# A nanobody against a strand-and-loop surface of a Planctomycetaceae ABC transporter

The site on this Planctomycetaceae ABC transporter ATP-binding/permease protein posed a problem of mixed chemistry. Its strands placed hydrophobic side chains among small polar ones, with acidic loops alongside, so a binder had to cover nonpolar surface without leaving buried polar groups unpaired. All structures and outcomes described here were computed, and none was measured.

Target sequence: MKIHLISDHPDLPDIEVSVDELPVVLGRSNGCDLRILDPMLSRQQCELTFHNNAVRVRDLESTNGTIVNSAQVNEAPLYPGDIITIGMANYVVSYYDDERQEDFEESYFSENSI

Starting nanobody: QVQLQESGGGLVQPGGSLRLSCAASGSIFLIVVMGWYRQTPGNQRELVATIFITGNIYYADSLKGRFTISRENAENTVYLQMNSLKPEDTAIYYCKYLIIDRYGPLYEYWGQGTQVTVSS

Folding the sequences together gives this model.
């Protein structure tokens, strides 16, 4: 099973992580498991974990906070359709089976959007 | 299970306007992205505009300022207002929706396309 975070920002890619690879740290720093080149993101922003049968986001004392469905959280489960706000982007949560392995034919944004 | 129906294409004079519509029907949990693409013969489809569930909108750089994307959530409908049309805007226009299933998976749906022809 993979979690897919759909970016609504043209300069920031979607995030796709296998549940088997959790926990992972998201942030601006090269030391993060998933580096995001977002100037408004903390060096260590948040961690994705799997426990209690859910993928969860945990804030890592970020400067601007980790927001789930308009509420700043210390930790929250991520369900389909939830919206995570970190840095300058919103990410919509979706899931799919590893066996489905779907690549979208076209970007939500043009290849030359920046 | 989900079907998209485009309308509003046709023949128009240069400088004219058209409004495309795309309505979704079927079993719909959550529409995350609505978009318009266009294709000319011998070329790949190119993005025209997208609108996200968050309200964020993106336009292809070459089309910015002439085209406006909007949505009507109550009817699961996306629109493309095309103004100041040029012969190079002649293409088949497709709508695309990204929809999350209630069980979590994301699915991509395409319309059948509507022809826009700008005569010279």
């Amino acid at each position: 099973m993979k979690i897919h975070l759909i970016s609504d920002h043209p300069d920031l890619p979607d995030i796709e992580v296998s549940v088997d690879e959790l926990p992972v740290v998201l942030g601006r720093s090269n030391g993060c498991d998933l580096r995001i080149l977002d100037p408004m993101l903390s060096r260590q922003q948040c961690e994705l974990t799997f426990h209690n049968n859910a993928v969860r986001v945990r804030d890592l004392e970020s400067t601007n906070g980790t927001i789930v469905n308009s509420a700043q959280v210390n930790e929250a489960p991520l369900y389909p359709g939830d919206i995570i706000t970190i840095g300058m982007a919103n990410y919509v949560v979706s899931y799919y089976d590893d066996e489905r392995q779907e690549d979208f034919e076209e970007s939500y944004f043009s290849e030359n959007s920046i | 299970q989900v079907q998209l129906q485009e309308s509003g294409g046709g023949l128009v004079q240069p400088g004219g306007s058209l409004r495309l519509s795309c309505a979704a029907s079927g079993s719909i949990f959550l529409i995350v992205v609505m978009g318009w693409y266009r294709q000319t013969p011998g070329n790949q489809r190119e993005l025209v505009a997208t609108i996200f569930i968050t309200g964020n909108i993106y336009y292809a750089d070459s089309l910015k300022g002439r085209f406006t994307i909007s949505r009507e959530n109550a009817e699961n409908t996306v629109y493309l207002q095309m103004n100041s049309l040029k012969p190079e805007d002649t293409a088949i226009y497709y709508c695309k929706y990204l929809i999350i299933d209630r069980y979590g998976p994301l699915y991509e749906y395409w319309g059948q396309g509507t022809q826009v022809t700008v005569s010279s």

Numbering runs sequentially along each chain rather than following an antibody scheme. Residues belong to the binder unless marked as the target's. Each design was built on, and compared with, the best so far, called the incumbent.

## CDR3 on the strands and CDR1 at the rim

The first design combined Ile100Leu and Gly104Asn in CDR3. Ile100 had rested on target Ser94, and Gly104 had shared a backbone hydrogen bond with target Tyr95. The pair underperformed in silico. Leucine also reached target Pro80, but the backbone bond disappeared, perhaps because it required a conformation that favors glycine.

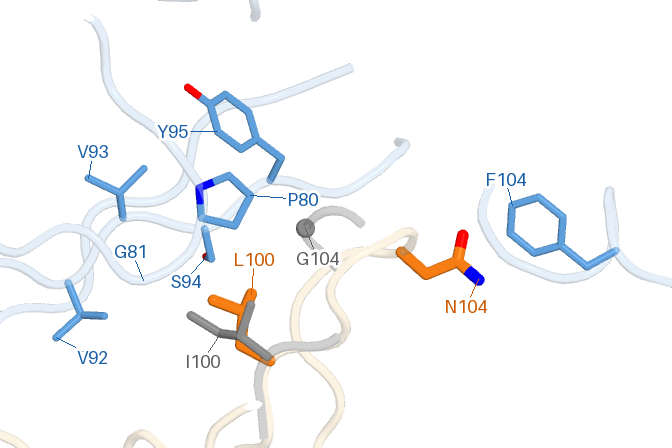
Ile100Leu and Gly104Asn near target Pro80, Ser94 and Tyr95, with old side chains gray, new ones orange and target residues blue. These views use one predicted model apiece and draw its polar contacts as dashes; some don't hold up in repeat predictions, and the text doesn't count them.

Leu30Tyr in CDR1 came with Asn56Lys in CDR2. Leucine had touched target Gly81, while asparagine had hydrogen-bonded to the side chain and backbone of target Asp8. Binding was predicted to be weaker. The binder shifted, Tyr30 added target Pro80, and Lys56 formed a salt bridge with target Asp8, apparently insufficient compensation.

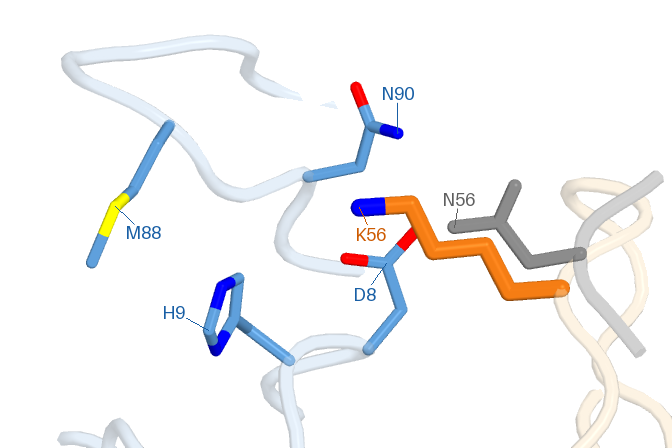
Asn56Lys beside target Asp8 and Asn90.

Next, Leu30Ile varied the contact with target Gly81, and Leu106Phe replaced a CDR3 leucine lying against target Ile6 and Phe104. This design outperformed the start in silico and became the incumbent. Both residues kept their partners, Phe106 added target His4, and Lys96 gained a salt bridge with target Glu106. The ring may have covered the strand more fully, although neither change was tested alone.

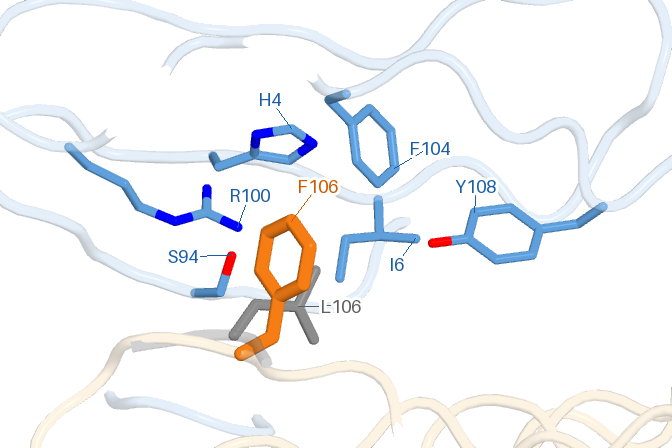
Leu106Phe among target His4, Ile6 and Phe104.

Leu98Asn and Arg102Tyr altered CDR3 residues that had, respectively, packed against target Tyr108 and grazed target Pro80. The model predicted weaker binding. Asn98 hardly reached its partner, Tyr102 found none, and the Lys96 salt bridge and Gly104 backbone bond were lost. An amide probably substituted poorly for leucine against an aromatic ring.

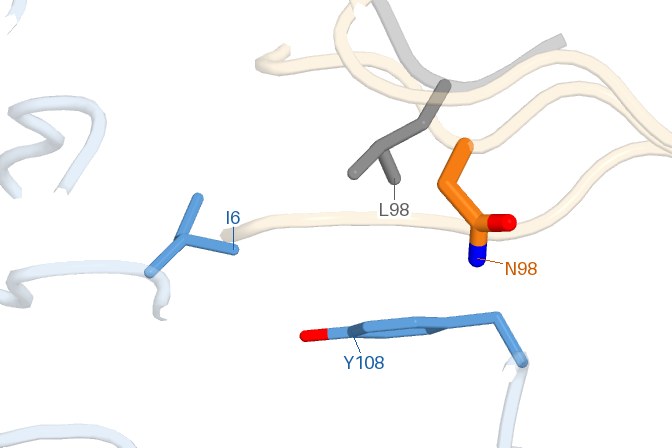
Leu98Asn near target Ile6 and Tyr108.

## The acidic loops and their neighbors

Asn56Met replaced a hydrogen-bond partner of target Asp8, and Pro105Met a CDR3 proline that brushed target Tyr95 and Tyr96. The design underperformed by a wide margin in silico. Both methionines packed against those same residues, but the binder moved, losing contacts from Ile30, Phe52 and Thr54. New packing evidently did not offset that disturbance.

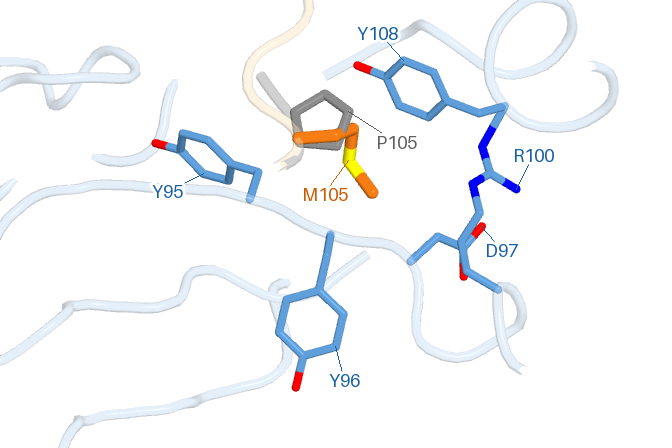
Pro105Met near target Tyr95 and Tyr96, with the old binder overlaid on the new pose.

Glu108Lys reversed a CDR3 charge that had sat close to the similarly charged target Glu106. Predicted binding was essentially unchanged, and the incumbent stayed. Lysine hydrogen-bonded to the backbone of target Asp103, but the repulsion it relieved had probably been mild, as is common where water screens charges.

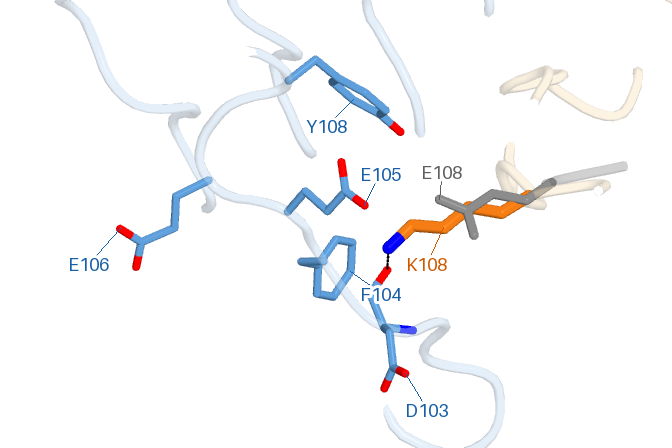
Glu108Lys near target Asp103 and Glu106.

Lys96Phe replaced the salt-bridge partner of target Glu106, while Phe106Trp enlarged the ring on target His4, Ile6 and Phe104. Much weaker binding was predicted. Phe96 made no lasting contact. Trp106 hydrogen-bonded to target His4 and touched target Ser94, but left its two hydrophobic partners as the binder moved. Either the lost charge or the added bulk could have been responsible.

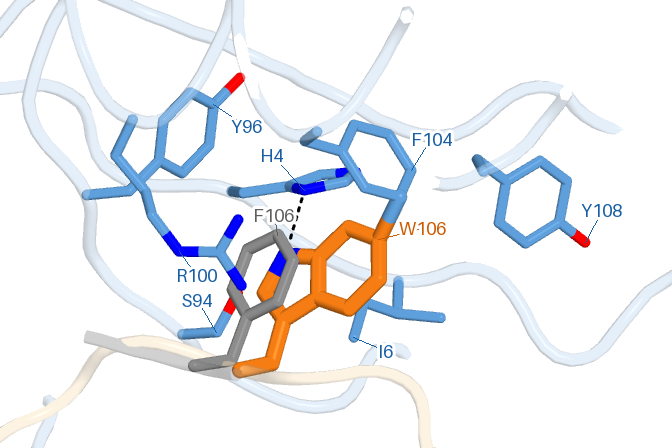
Phe106Trp among target His4, Ile6, Ser94 and Phe104.

Asn56Gln lengthened the amide bonded to target Asp8. The design performed on a par with the incumbent in silico and was not retained. Glutamine merely packed against the aspartate, and Leu98 gained target Ile6. The hydrogen bond thus seemed dispensable, and its loss alone was unlikely to explain the lysine and methionine designs.

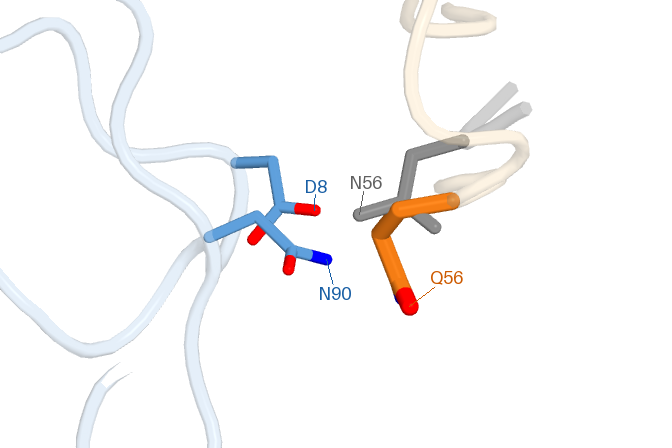
Asn56Gln beside target Asp8 and Asn90.

## CDR2 and CDR3 around the target's first strand

Phe52Trp enlarged a CDR2 ring that had contacted target Asp8, Tyr108 and Phe109. Predicted to bind more tightly, this design became the incumbent. In a shifted pose, tryptophan lay across target Ile6, Ser7 and Asp8, giving up the two aromatic partners, and the Lys96 salt bridge vanished. The broad indole probably found better support on the strand than phenylalanine had on the target's tail.

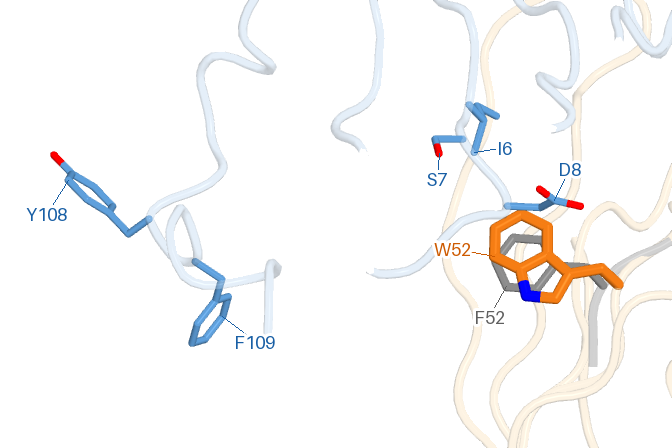
Phe52Trp with target Ile6, Ser7, Asp8, Tyr108 and Phe109.

Phe29Tyr, at a CDR1 position without steady contact, accompanied Phe106Asn, which replaced the ring on target His4 and Ile6. The pair outperformed the incumbent in silico and was carried forward. As the pose adjusted, Asn106 hydrogen-bonded to target His4 and Ser94 while still touching target Ile6. The backbones of Asn106 and Gly104 also bonded to target Ser94, and Leu98 reached target Ile6. Since Tyr29 remained out of contact, this polar network was the likelier cause, though it was not isolated.

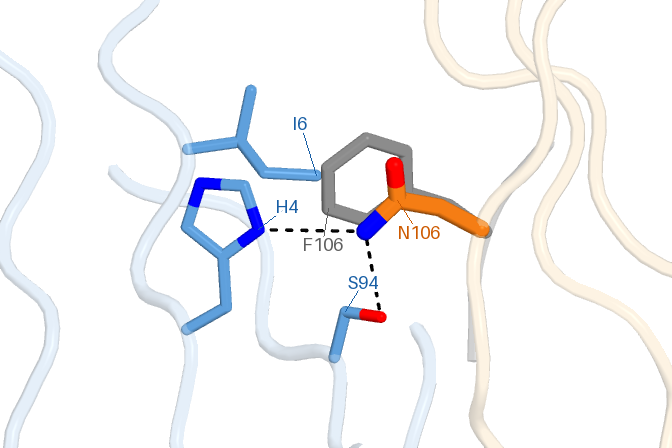
Phe106Asn with target His4, Ile6 and Ser94, the old binder overlaid on the new pose.

Trp52Tyr and Tyr103Thr reduced the residues covering target Ile6 to Asp8 and target Glu105 and Glu106, respectively. The result underperformed in silico. Tyr52 kept only target Asp8, Thr103 had no stable partner, and Ile30 left target Gly81, suggesting that too much covered surface had been surrendered.

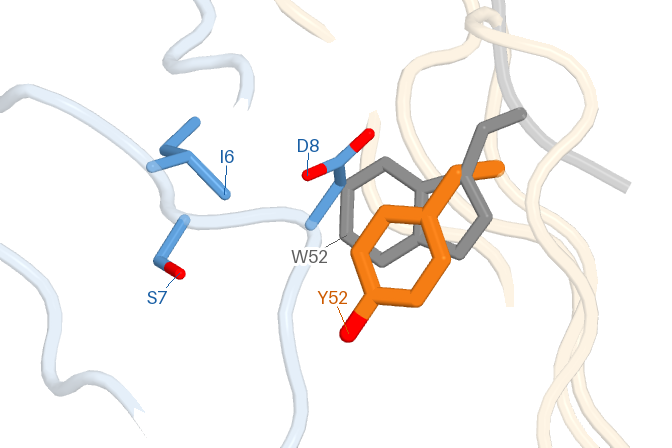
Trp52Tyr beside target Ile6, Ser7 and Asp8.

Ile53Val trimmed a CDR2 residue that skimmed target Ile83 and Val92, and Ile100Ser altered the one resting on target Ser94. Predicted binding weakened sharply. Valine behaved much as isoleucine had, but Ser100 scarcely reached its partner, the binder shifted, and Gly104 lost both backbone bonds. Ile100 may have braced CDR3 against the strand.

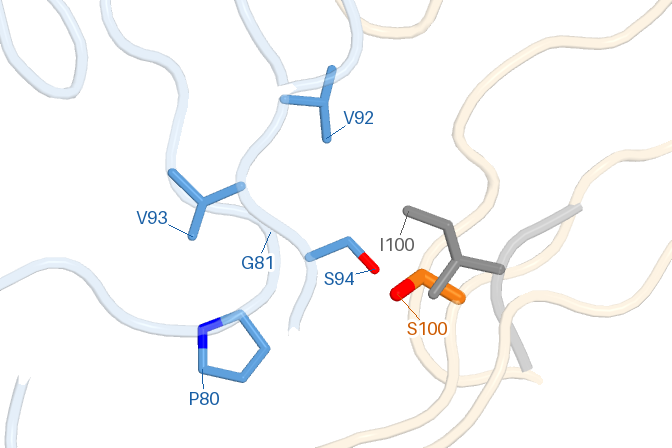
Ile100Ser near target Val92, Val93 and Ser94.

Ile53Val, at the same marginal contact, was then paired with Tyr103Trp, where tyrosine had lain on target Glu105 and Glu106. This design matched the incumbent in silico without replacing it. Val53 still skimmed its partners, and Trp103 only brushed target Glu105. The apparent tolerance of valine pointed to Ile100Ser as the cause of the preceding loss.

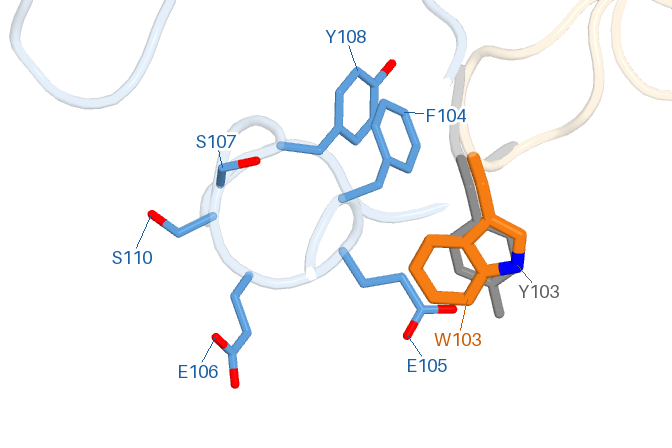
Tyr103Trp near target Glu105 and Glu106.

Trp52Phe restored the original residue in place of the indole spanning target Ile6, Ser7 and Asp8. Binding was predicted to be weaker. Phenylalanine no longer reached target Ile6, and the accompanying shift cost contacts from Ile30, Tyr58 and Asn106. The larger ring seemed to help position all three CDRs.

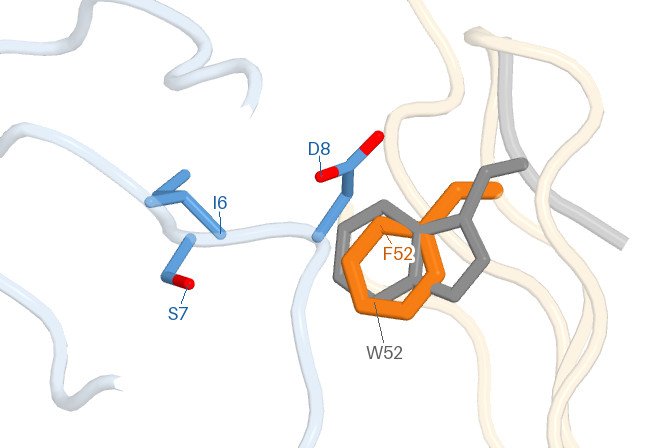
Trp52Phe beside target Ile6, Ser7 and Asp8.

## The strand edge and the CDR2 face

Tyr103Asn replaced the ring on target Glu105 and Glu106, and Pro105Gln a residue lightly touching target Ser94 and Tyr95. The prediction hardly moved, so the incumbent remained. Asn103 lost steady contact, Gln105 packed against target Tyr96, and two backbone bonds to target Ser94 disappeared. Those contacts were apparently dispensable or compensated.

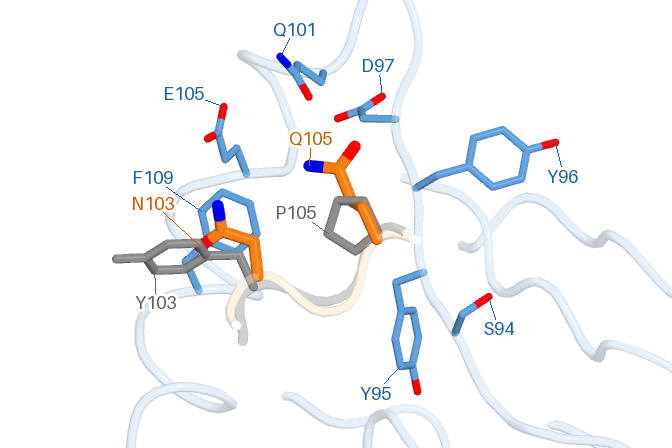
Tyr103Asn and Pro105Gln near target Ser94, Tyr96 and Glu105.

Ile100Gln and Tyr103Ser changed the residues packed on target Ser94 and on the two target glutamates, respectively. The design underperformed severely in silico. Gln100 kept its contact and bonded to the backbone of target Val93, while Ser103 grazed target Tyr95. However, the binder moved and Gly104 again lost both backbone bonds. Because position 103 had tolerated other residues, Ile100Gln was the stronger suspect.

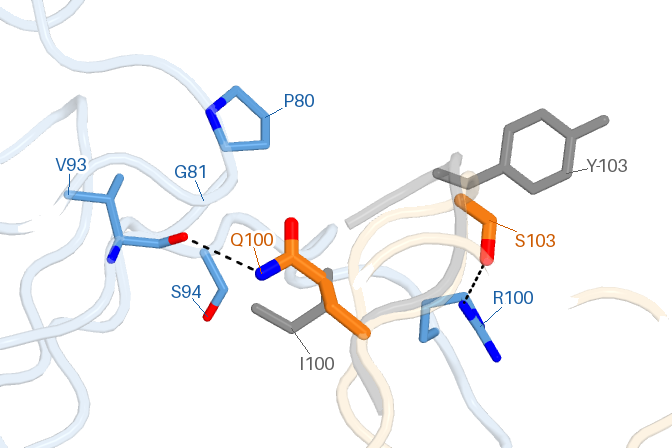
Ile100Gln and Tyr103Ser near target Val93 and Ser94, with the old binder overlaid on the new pose.

Trp52Tyr was then made alone, replacing the indole on target Ile6, Ser7 and Asp8. It was predicted to bind more weakly. Tyrosine again held only target Asp8, and Ile30 came away from target Gly81. This change could therefore account for the earlier loss when paired with Tyr103Thr.

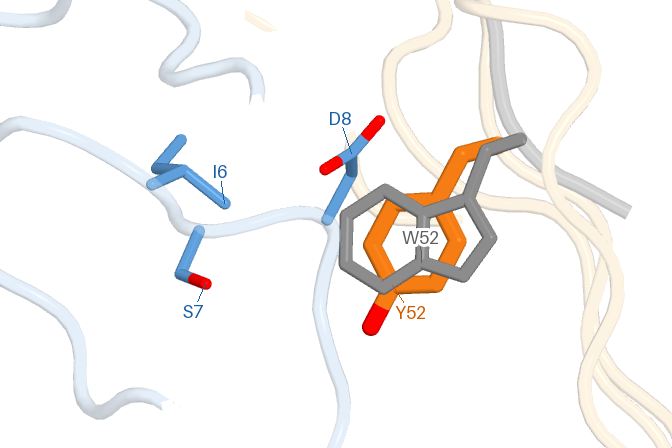
Trp52Tyr alone, with target Ile6, Ser7 and Asp8.

Ile100Pro and Gly104Asp altered both the packing on target Ser94 and the backbone bonded to target Ser94 and Tyr95. In silico, the pair underperformed. Proline retained its contact, but Asp104 disengaged, and Asn106 lost target His4 and Ile6. The shifted binder gained CDR1 contacts with target Pro80, which apparently could not make up for a loosened CDR3.

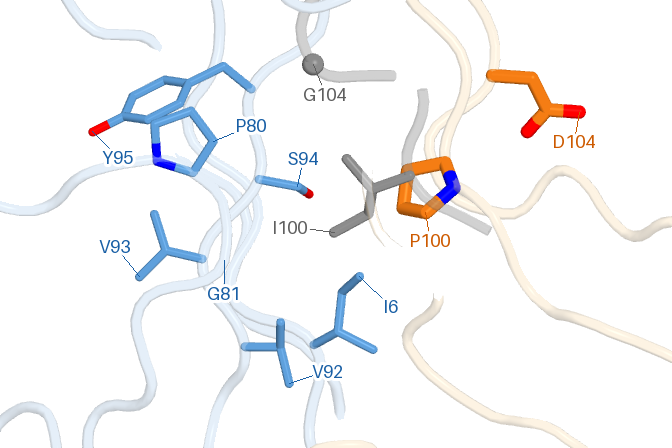
Ile100Pro and Gly104Asp near target Pro80, Ser94 and Tyr95.

Tyr58Ile replaced a CDR2 residue that bonded to the backbone of target Asp8 and packed on target Pro10. Predicted binding stayed about level, and the change was not kept. Isoleucine preserved the packing while Asn56 switched from the aspartate's side chain to its backbone, possibly compensating for the missing hydroxyl.

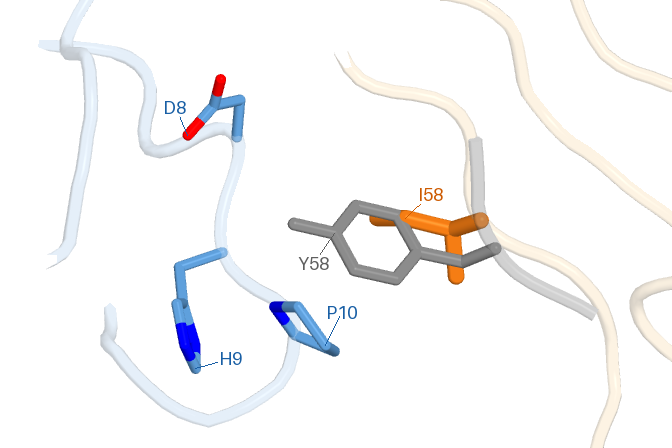
Tyr58Ile beside target Asp8, His9 and Pro10.

## What the predictions favor at this site

The best design overall carried Phe29Tyr, Leu30Ile, Phe52Trp and Leu106Asn. It far outperformed the start in silico, and its interface was modelled with confidence.

Final nanobody: QVQLQESGGGLVQPGGSLRLSCAASGSIYIIVVMGWYRQTPGNQRELVATIWITGNIYYADSLKGRFTISRENAENTVYLQMNSLKPEDTAIYYCKYLIIDRYGPNYEYWGQGTQVTVSS

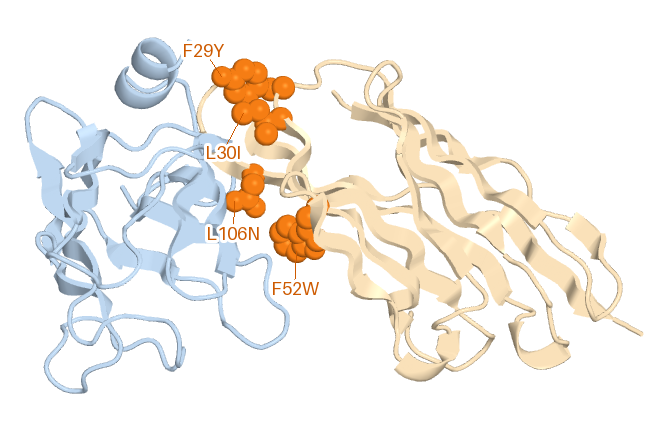
The final complex, with the target pale blue, the binder pale orange and side chains that differ from the start as orange spheres.

The predictions most clearly favored tryptophan at position 52, broad enough to span target Ile6, Ser7 and Asp8, over phenylalanine or tyrosine. With it in place, they favored a small amide at 106 bridging target His4 and Ser94. Ile100 and Gly104 appeared to hold CDR3 against target Ser94 and Tyr95, although both were only ever changed alongside another residue. Aliphatic residues at 30, 32 and 98 covered target Gly81, Val92 and Ile6, and Thr54, never varied, bonded to target Asp8.

Positions 53, 56, 58, 103, 105 and 108 each tolerated at least one substitution, and added positive charge near the acidic loops brought no predicted gain. The changes to avoid, on this evidence, were a smaller ring at 52, polar residues at 98 or 100, and any side chain at 104.